Tuning a minibinder against a Vibrio CinA family protein

The starting design is a 93-residue minibinder that rests a short strand and a helix against its target, a CinA family protein from Vibrio parahaemolyticus.

Target sequence: MNDVLLLHKTLLAKELTLSVAESLTSGLLQDMVGANSGASKFFKGGLTAYGLEQKTQILGVEATHAAEVDCVSEQVAREMAIGVRKLFNSSVSIATTGYAEVYEEMNITSPFAYIAISYLDELLVVRIDVESELSRNEVRETVATQAISLLVSHLN

Starting binder sequence: MKITPETDGPNSRPFPALLDVLNADSPEALAEALAAMSPEVRAGAEELLAEEGLTLDDVLAVKADPSDPTAPVRMFVRMYHAELRQARRRARQ

Predicted complex (target, then binder):
């Protein structure tokens, strides 16, 4: 079974609602979440907070730390997930932030992203390191696909 | 691909050792991860996996089959849930 469809069925069966906050995946994760008919029953909504200011002002991400880490850290992902869950009043939230390609000037030699899931009293954050041979869009797709799989697995 | 939990993880040697196996990206890294397991760590890892009805062979099978790129994340979550259940049992004692 396709993980997007499994997520959809899981959320409905458990009567859970979902919100999404994205940076590097910039709408791709939300698109996957909303792909199947009836998504309005669980999907409260989501947003892309691409800039520092949007993360701090909309999601309540702590500004000093976020500026120091170029918005890419376990703490930023955690705060994005907490913030979007509150903003949309959902049972569950998921957030992504990371680097979709190499940035040598910042010593980023391979893509990676943090994925955070807030559910009940648990906050699961993982870092996914991705092969540098993949294109920017392939990295974004990989992170979004892994985020869906992480989420549906965590809920089951 | 490498999956690293970013929580105050247990200092339990079985769960980190299983993560090293799951994250190994070469035959050499896999051999090193397996060799690093003492008999005690190995036994604890099998006990942890048994919480999910799994064995170390199931983890190795995920490594051997690249056709499902999300299988490692799914295995990680099963291992993570087993670790949480064991931690909750210890806290109740």
């Amino acid at each position: 079974m396709n993980d997007v469809l499994l997520l959809h069925k899981t959320l409905l069966a458990k009567e859970l609602t979902l919100s999404v906050a994205e940076s590097l995946t910039s709408g791709l994760l939300q698109d996957m979440v909303g792909a199947n008919s009836g998504a309005s029953k669980f999907f409260k909504g989501g947003l892309t907070a691409y800039g520092l200011e949007q993360k701090t002002q909309i999601l309540g991400v702590e500004a000093t730390h976020a500026a120091e880490v170029d918005c890419v850290s376990e703490q930023v992902a955690r705060e994005m997930a907490i913030g979007v869950r509150k903003l949309f009043n959902s049972s569950v939230s998921i957030a992504t932030t990371g680097y979709a390609e190499v940035y040598e000037e910042m010593n980023i030699t391979s893509p990676f992203a943090y994925i955070a899931i807030s559910y009940l009293d648990e906050l699961l954050v993982v870092r996914i390191d991705v092969e540098s041979e993949l294109s920017r869009n392939e990295v974004r797709e990989t992170v979004a696909t892994q985020a869906i799989s992480l989420l549906v697995s965590h809920l089951n | 691909m490498k999956i690293t939990p970013e929580t105050d993880g247990p200092n339990s040697r079985p769960f980190p050792a299983l993560l090293d196996v799951l994250n190994a990206d070469s035959p050499e890294a896999l051999a090193e991860a397996l060799a690093a397991m003492s008999p005690e760590v190995r036994a604890g890892a099998e006990e942890l996996l048994a919480e999910e009805g799994l064995t170390l062979d199931d983890v190795l099978a995920v490594k051997a089959d690249p056709s499902d790129p999300t299988a490692p994340v799914r295995m990680f979550v099963r291992m993570y849930h087993a670790e949480l259940r064991q931690a909750r049992r210890r806290a109740r004692q």

All structures and binding outcomes here are computed, and none has been measured.

The binder's Lys2, Thr4 and Glu6 pair backbone to backbone with Asp129, Arg127 and Val125 of a target strand, while its Met1 lies against target Ile128 and Gln146. The binder's fifth helix covers that strand and a neighbouring target helix, using Thr70, Val73, Phe76, Val77, Tyr80 and His81. Further along, its Arg88 forms a salt bridge with target Glu122. Each step alters the template, meaning the best design so far.

1. Does the p.Pro69Met + p.His81Leu variant outperform the template at binding? No, it is predicted to underperform badly. In the template, the backbone of loop residue Pro69 hydrogen-bonds to target Gln146, and His81 both touches and hydrogen-bonds to target His154. Leucine has no polar side chain to offer there, but the variant cannot be placed reliably, and neither change can be blamed alone.

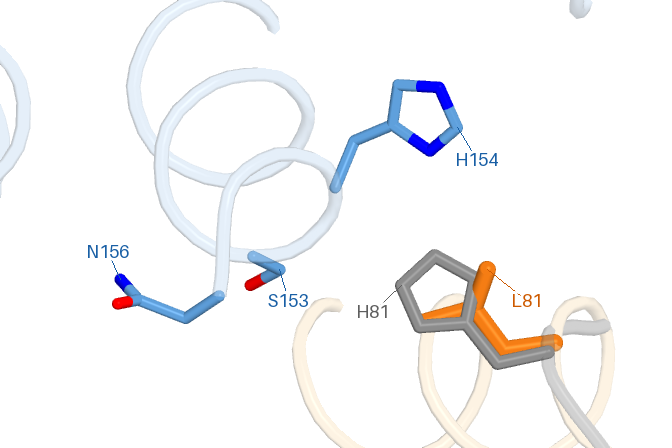
The p.His81Leu change overlaid on the template's pose, with the old side chain gray, the new one orange, and target Ser153, His154 and Asn156 blue. Dashes in these pictures mark polar contacts in a single prediction; a bond that most other predictions lack is treated as absent in the text.

2. If we make p.Thr70Asn + p.Leu84Tyr, do we lose affinity? Yes, predicted affinity falls steeply. Asn70 keeps threonine's contact with target Ser149 and adds hydrogen bonds to Asp3, Gln146 and Ser149. On the same binder helix, Tyr84 leans on target Glu122, which leucine only grazes. However, binder Pro69 loses its hydrogen bond and Arg88 its salt bridge, so the new contacts may come at a price.

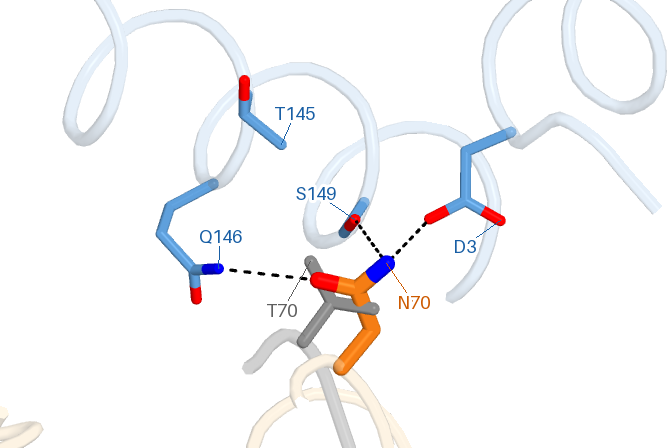
The p.Thr70Asn change with target Asp3, Thr145, Gln146 and Ser149.

3. What does p.Thr7Val do to complex formation? Complex formation is predicted to be favoured, and Val7 enters the template. This binder loop position trades a hydroxyl for a methyl group. Threonine merely brushes target Val125 and valine has no lasting contact in this model, so the contacts leave the gain unexplained.

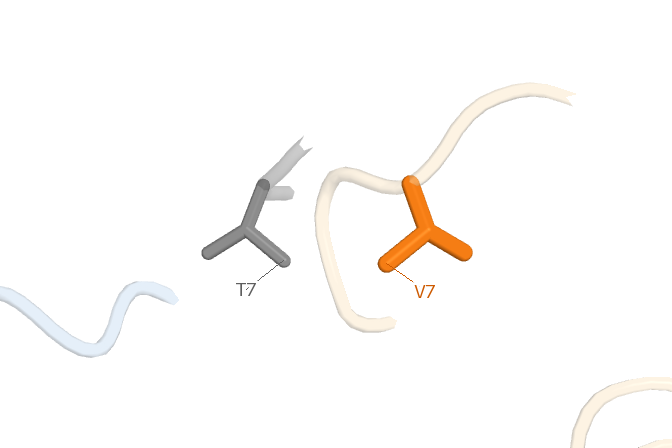
The p.Thr7Val change, with the old binder overlaid on the new pose and no target residue near enough to draw.

4. Is it correct to say that p.Phe76Leu improves on the template's binding? No, the variant is predicted to underperform. From the binder helix, Phe76 spans target Leu124, Val126 and Leu150, whereas leucine reaches only Val126. The smaller side chain probably underfills this hydrophobic patch, and a new contact between binder Val77 and target His154 does not appear to compensate.

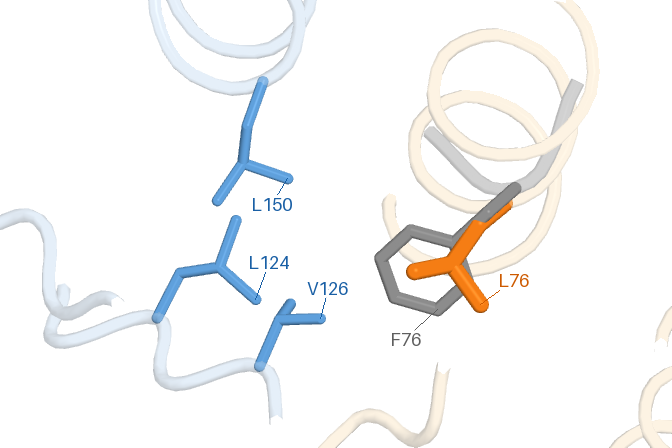
The p.Phe76Leu change with target Leu124, Val126 and Leu150.

5. Is binding tighter or looser after p.Met1Gln + p.Lys2Glu? Much looser, by prediction. The template's Met1 nestles against target Ile128 and Gln146, its backbone bonded to Glu131, and binder Lys2 lies against target Asp129. The variant has no trustworthy placement. Glutamine may be too polar for Ile128, and glutamate may repel Asp129, but this step cannot separate the two effects.

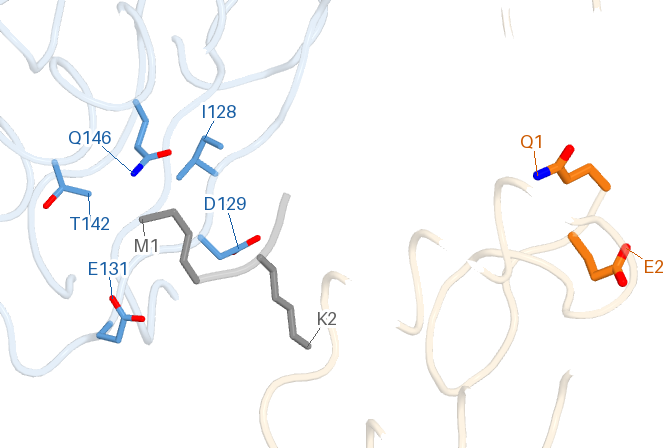
The p.Met1Gln + p.Lys2Glu changes overlaid on the template's pose, near target Ile128, Asp129, Glu131 and Gln146.

6. Does p.Thr70Asn alone outperform the template? No, its computed binding is far worse. Asparagine again retains the contact with target Ser149 and adds hydrogen bonds to Asp3, Gln146 and Ser149. Such bonds may fail to repay the cost of stripping water from polar groups, though the contacts show no clear cause. This change could by itself account for the loss in step 2.

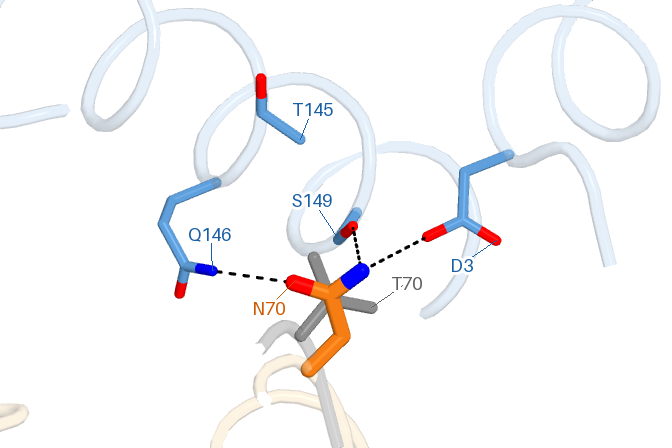
The lone p.Thr70Asn change with target Asp3, Thr145, Gln146 and Ser149.

7. If we make p.Met1His + p.Val77Gln, does affinity suffer? Yes, it is expected to fall sharply. In the template, Met1 meets target Ile128 and Gln146, and Val77 meets target Ser153. With both made more polar, no dependable binding arrangement emerges. Losing methionine is a plausible cause shared with step 5, although the longer side chain at 77 may contribute.

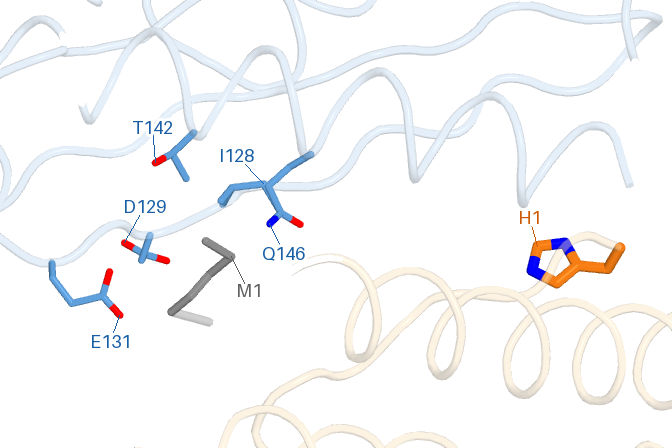
The p.Met1His change overlaid on the template's pose, near target Ile128, Glu131 and Gln146.

8. How does p.Arg13Glu affect complex formation? It is predicted to favour the complex, so Glu13 is carried forward. Neither residue, in the binder's first helix, stays in contact with the target. Reversing the charge might help through longer-range electrostatics or the binder's own fold, but that is conjecture.

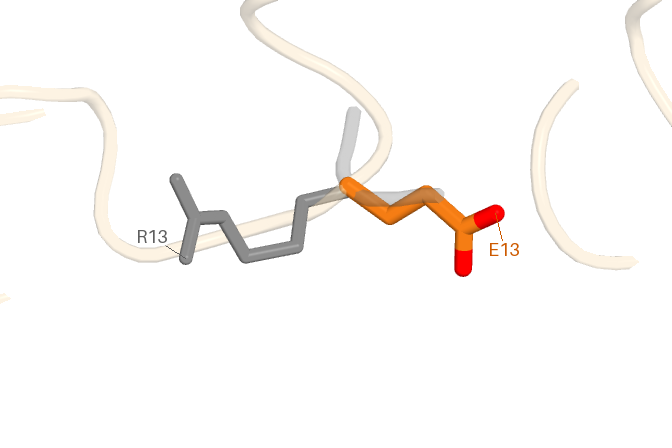
The p.Arg13Glu change, with no target residue near enough to draw.

9. Can we say that the p.Leu84Arg variant outperforms the template? No, predicted performance is on par, and the template stands. Leu84 has no consistent partner here, while arginine forms a salt bridge with target Glu122. Binder Arg88, a helical turn away, loses its own bridge to that residue, so one interaction seems simply to replace another.

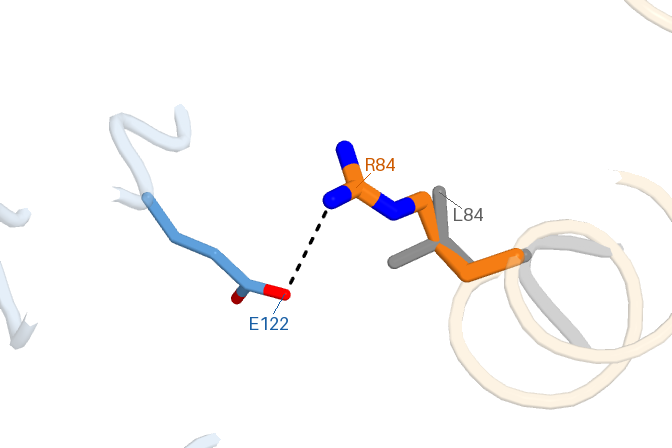
The p.Leu84Arg change with target Glu122.

10. Tighter or looser after p.Lys2Glu + p.Glu6Met? Modelled binding is looser. Both positions keep their backbone pairing, but binder Glu2 puts a negative charge beside target Asp129. In the binder loop, Met6 retains contact with target Glu74, Tyr114 and Val125 while losing Arg127. Charge repulsion, the loss of an acid beside that arginine, or both could be responsible.

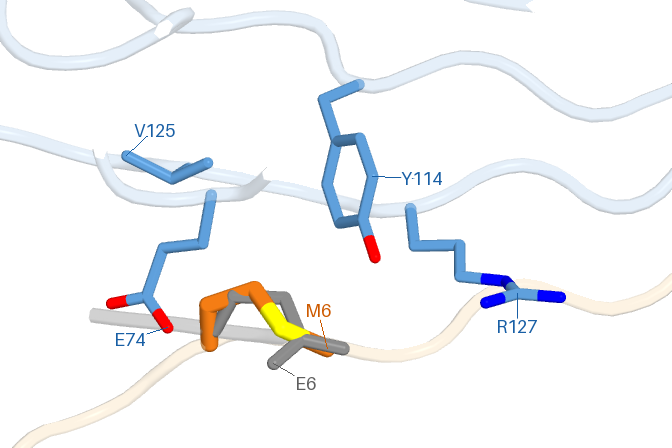
The p.Glu6Met change with target Glu74, Tyr114, Val125 and Arg127.

11. Does p.Val7Tyr + p.Val77Thr beat the template at binding? No, they are predicted to perform alike, and neither change is kept. In the current template Val7 does rest on target Leu124 and Val125, contacts that tyrosine gives up. Thr77, similar in shape to valine, keeps target Ser153 and adds His154. The changes may be individually neutral or may cancel.

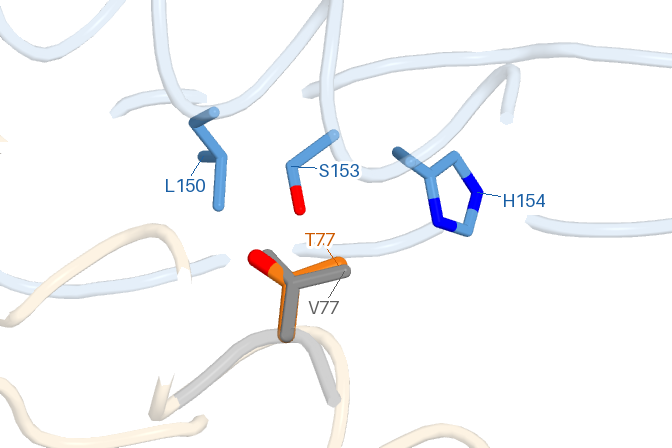
The p.Val77Thr change with target Leu150, Ser153 and His154.

12. Do we lose affinity with p.Ile3Tyr? Yes, computed affinity falls. On the binder strand, tyrosine preserves isoleucine's contact with target Ile128 and also touches and hydrogen-bonds to Gln146. Those additions do not explain a loss, but the ring may be awkwardly large beside binder Met1, which uses the same target residues.

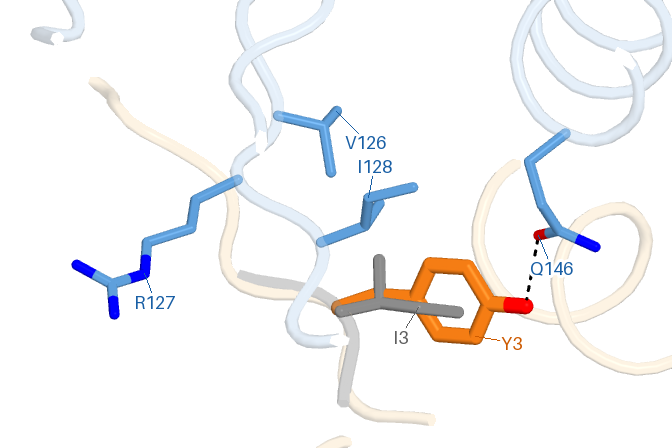
The p.Ile3Tyr change with target Val126, Arg127, Ile128 and Gln146.

13. What happens to complex formation with p.Val7Ile + p.His81Tyr? It is predicted to be strongly disfavoured. Binder Ile7 lacks valine's contacts with target Leu124 and Val125. Tyr81 still touches and hydrogen-bonds to target His154, and adds a bond to Glu122. Since step 11 loses the same loop contacts without a net penalty, the larger ring at 81 is the likelier cause, though it is not tested alone.

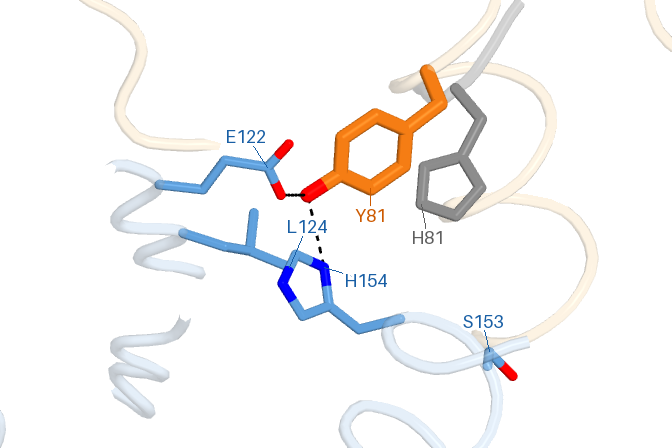
The p.His81Tyr change with target Glu122, Leu124, Ser153 and His154.

14. Is it correct that p.Pro5Leu + p.Pro16Gln outperforms the template? Yes, it is predicted to bind better, and both changes are kept. In the binder loop, Pro5 skims target Val125 and Val126, and leucine also skims Leu124. Position 16, in the first helix, has no persistent target contact before or after.

Elsewhere, binder Thr4, Val73 and Tyr80 gain packing with target Arg127, Gln146 and His154, respectively. Binder Glu6 loses its packing with target Glu74 and Tyr114 and its backbone bond to Val125. Removing the prolines may let the binder settle differently, but neither change earns the credit alone.

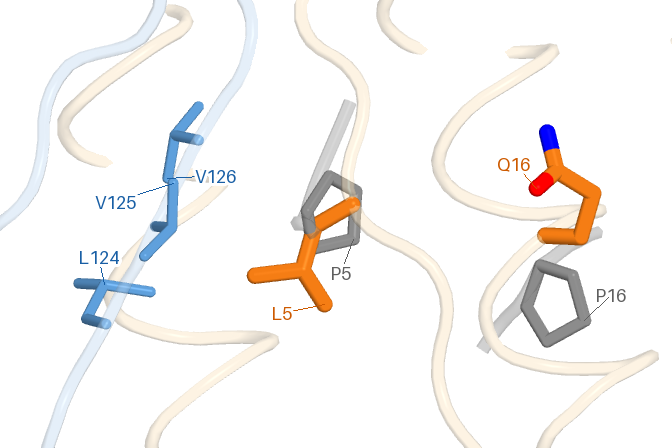
The p.Pro5Leu + p.Pro16Gln changes with target Leu124, Val125 and Val126.

15. Does p.Met1Gln + p.His81Phe tighten or loosen binding? It is predicted to loosen it greatly. The template's Met1 sits against target Ile128 and Gln146, and its His81 hydrogen-bonds to target His154, backbone included. Glutamine is less hydrophobic than methionine, and phenylalanine lacks histidine's ring nitrogens. Either could matter, but the variant's placement is too uncertain to show new contacts.

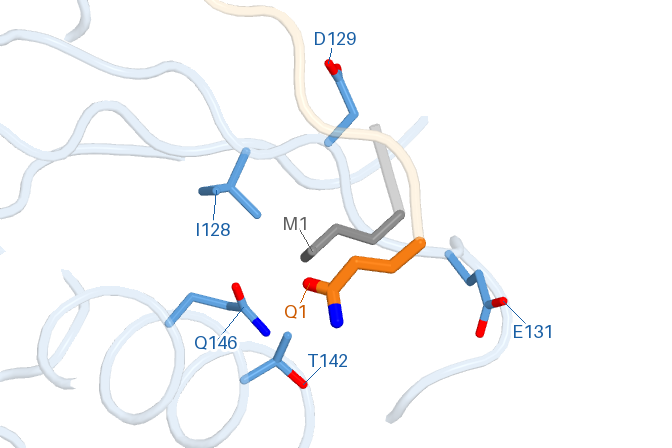
The p.Met1Gln change with target Ile128, Asp129, Glu131, Thr142 and Gln146.

The best design is the template from step 14, carrying p.Pro5Leu + p.Thr7Val + p.Arg13Glu + p.Pro16Gln. Its interface is modelled with confidence, and its predicted binding is far better than the starting design's.

Final binder sequence: MKITLEVDGPNSEPFQALLDVLNADSPEALAEALAAMSPEVRAGAEELLAEEGLTLDDVLAVKADPSDPTAPVRMFVRMYHAELRQARRRARQ

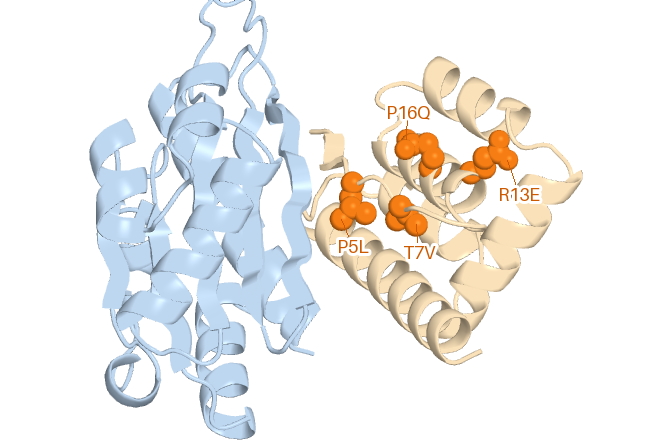
The final complex, with the target pale blue, the binder pale orange, and side chains that differ from the start as orange spheres.

For this target, the predictions favour a binder strand whose positions 2 and 4 pair with the backbone of target Asp129 and Arg127. Flexible, hydrophobic Met1 appears well suited to target Ile128, and binder position 3 does better with isoleucine than tyrosine. Along the binder helix, they favour compact Thr70 and Val73 against target Ser149, a large aromatic at 76 over Val126 and Leu150, and a small branched residue at 77 by Ser153. Binder Tyr80 covers target Leu124, His81 supplies hydrogen bonding to His154, and an arginine at 88 or 84 pairs with Glu122.

The predictions argue against asparagine at binder position 70 and leucine at 76. On the evidence of paired changes only, they also discourage replacing Met1 or His81, or placing an acid beside target Asp129. Extra hydrogen bonds are no assurance of better predicted binding: the gains come from keeping the central side chains and adjusting positions at the edge of the interface or away from it.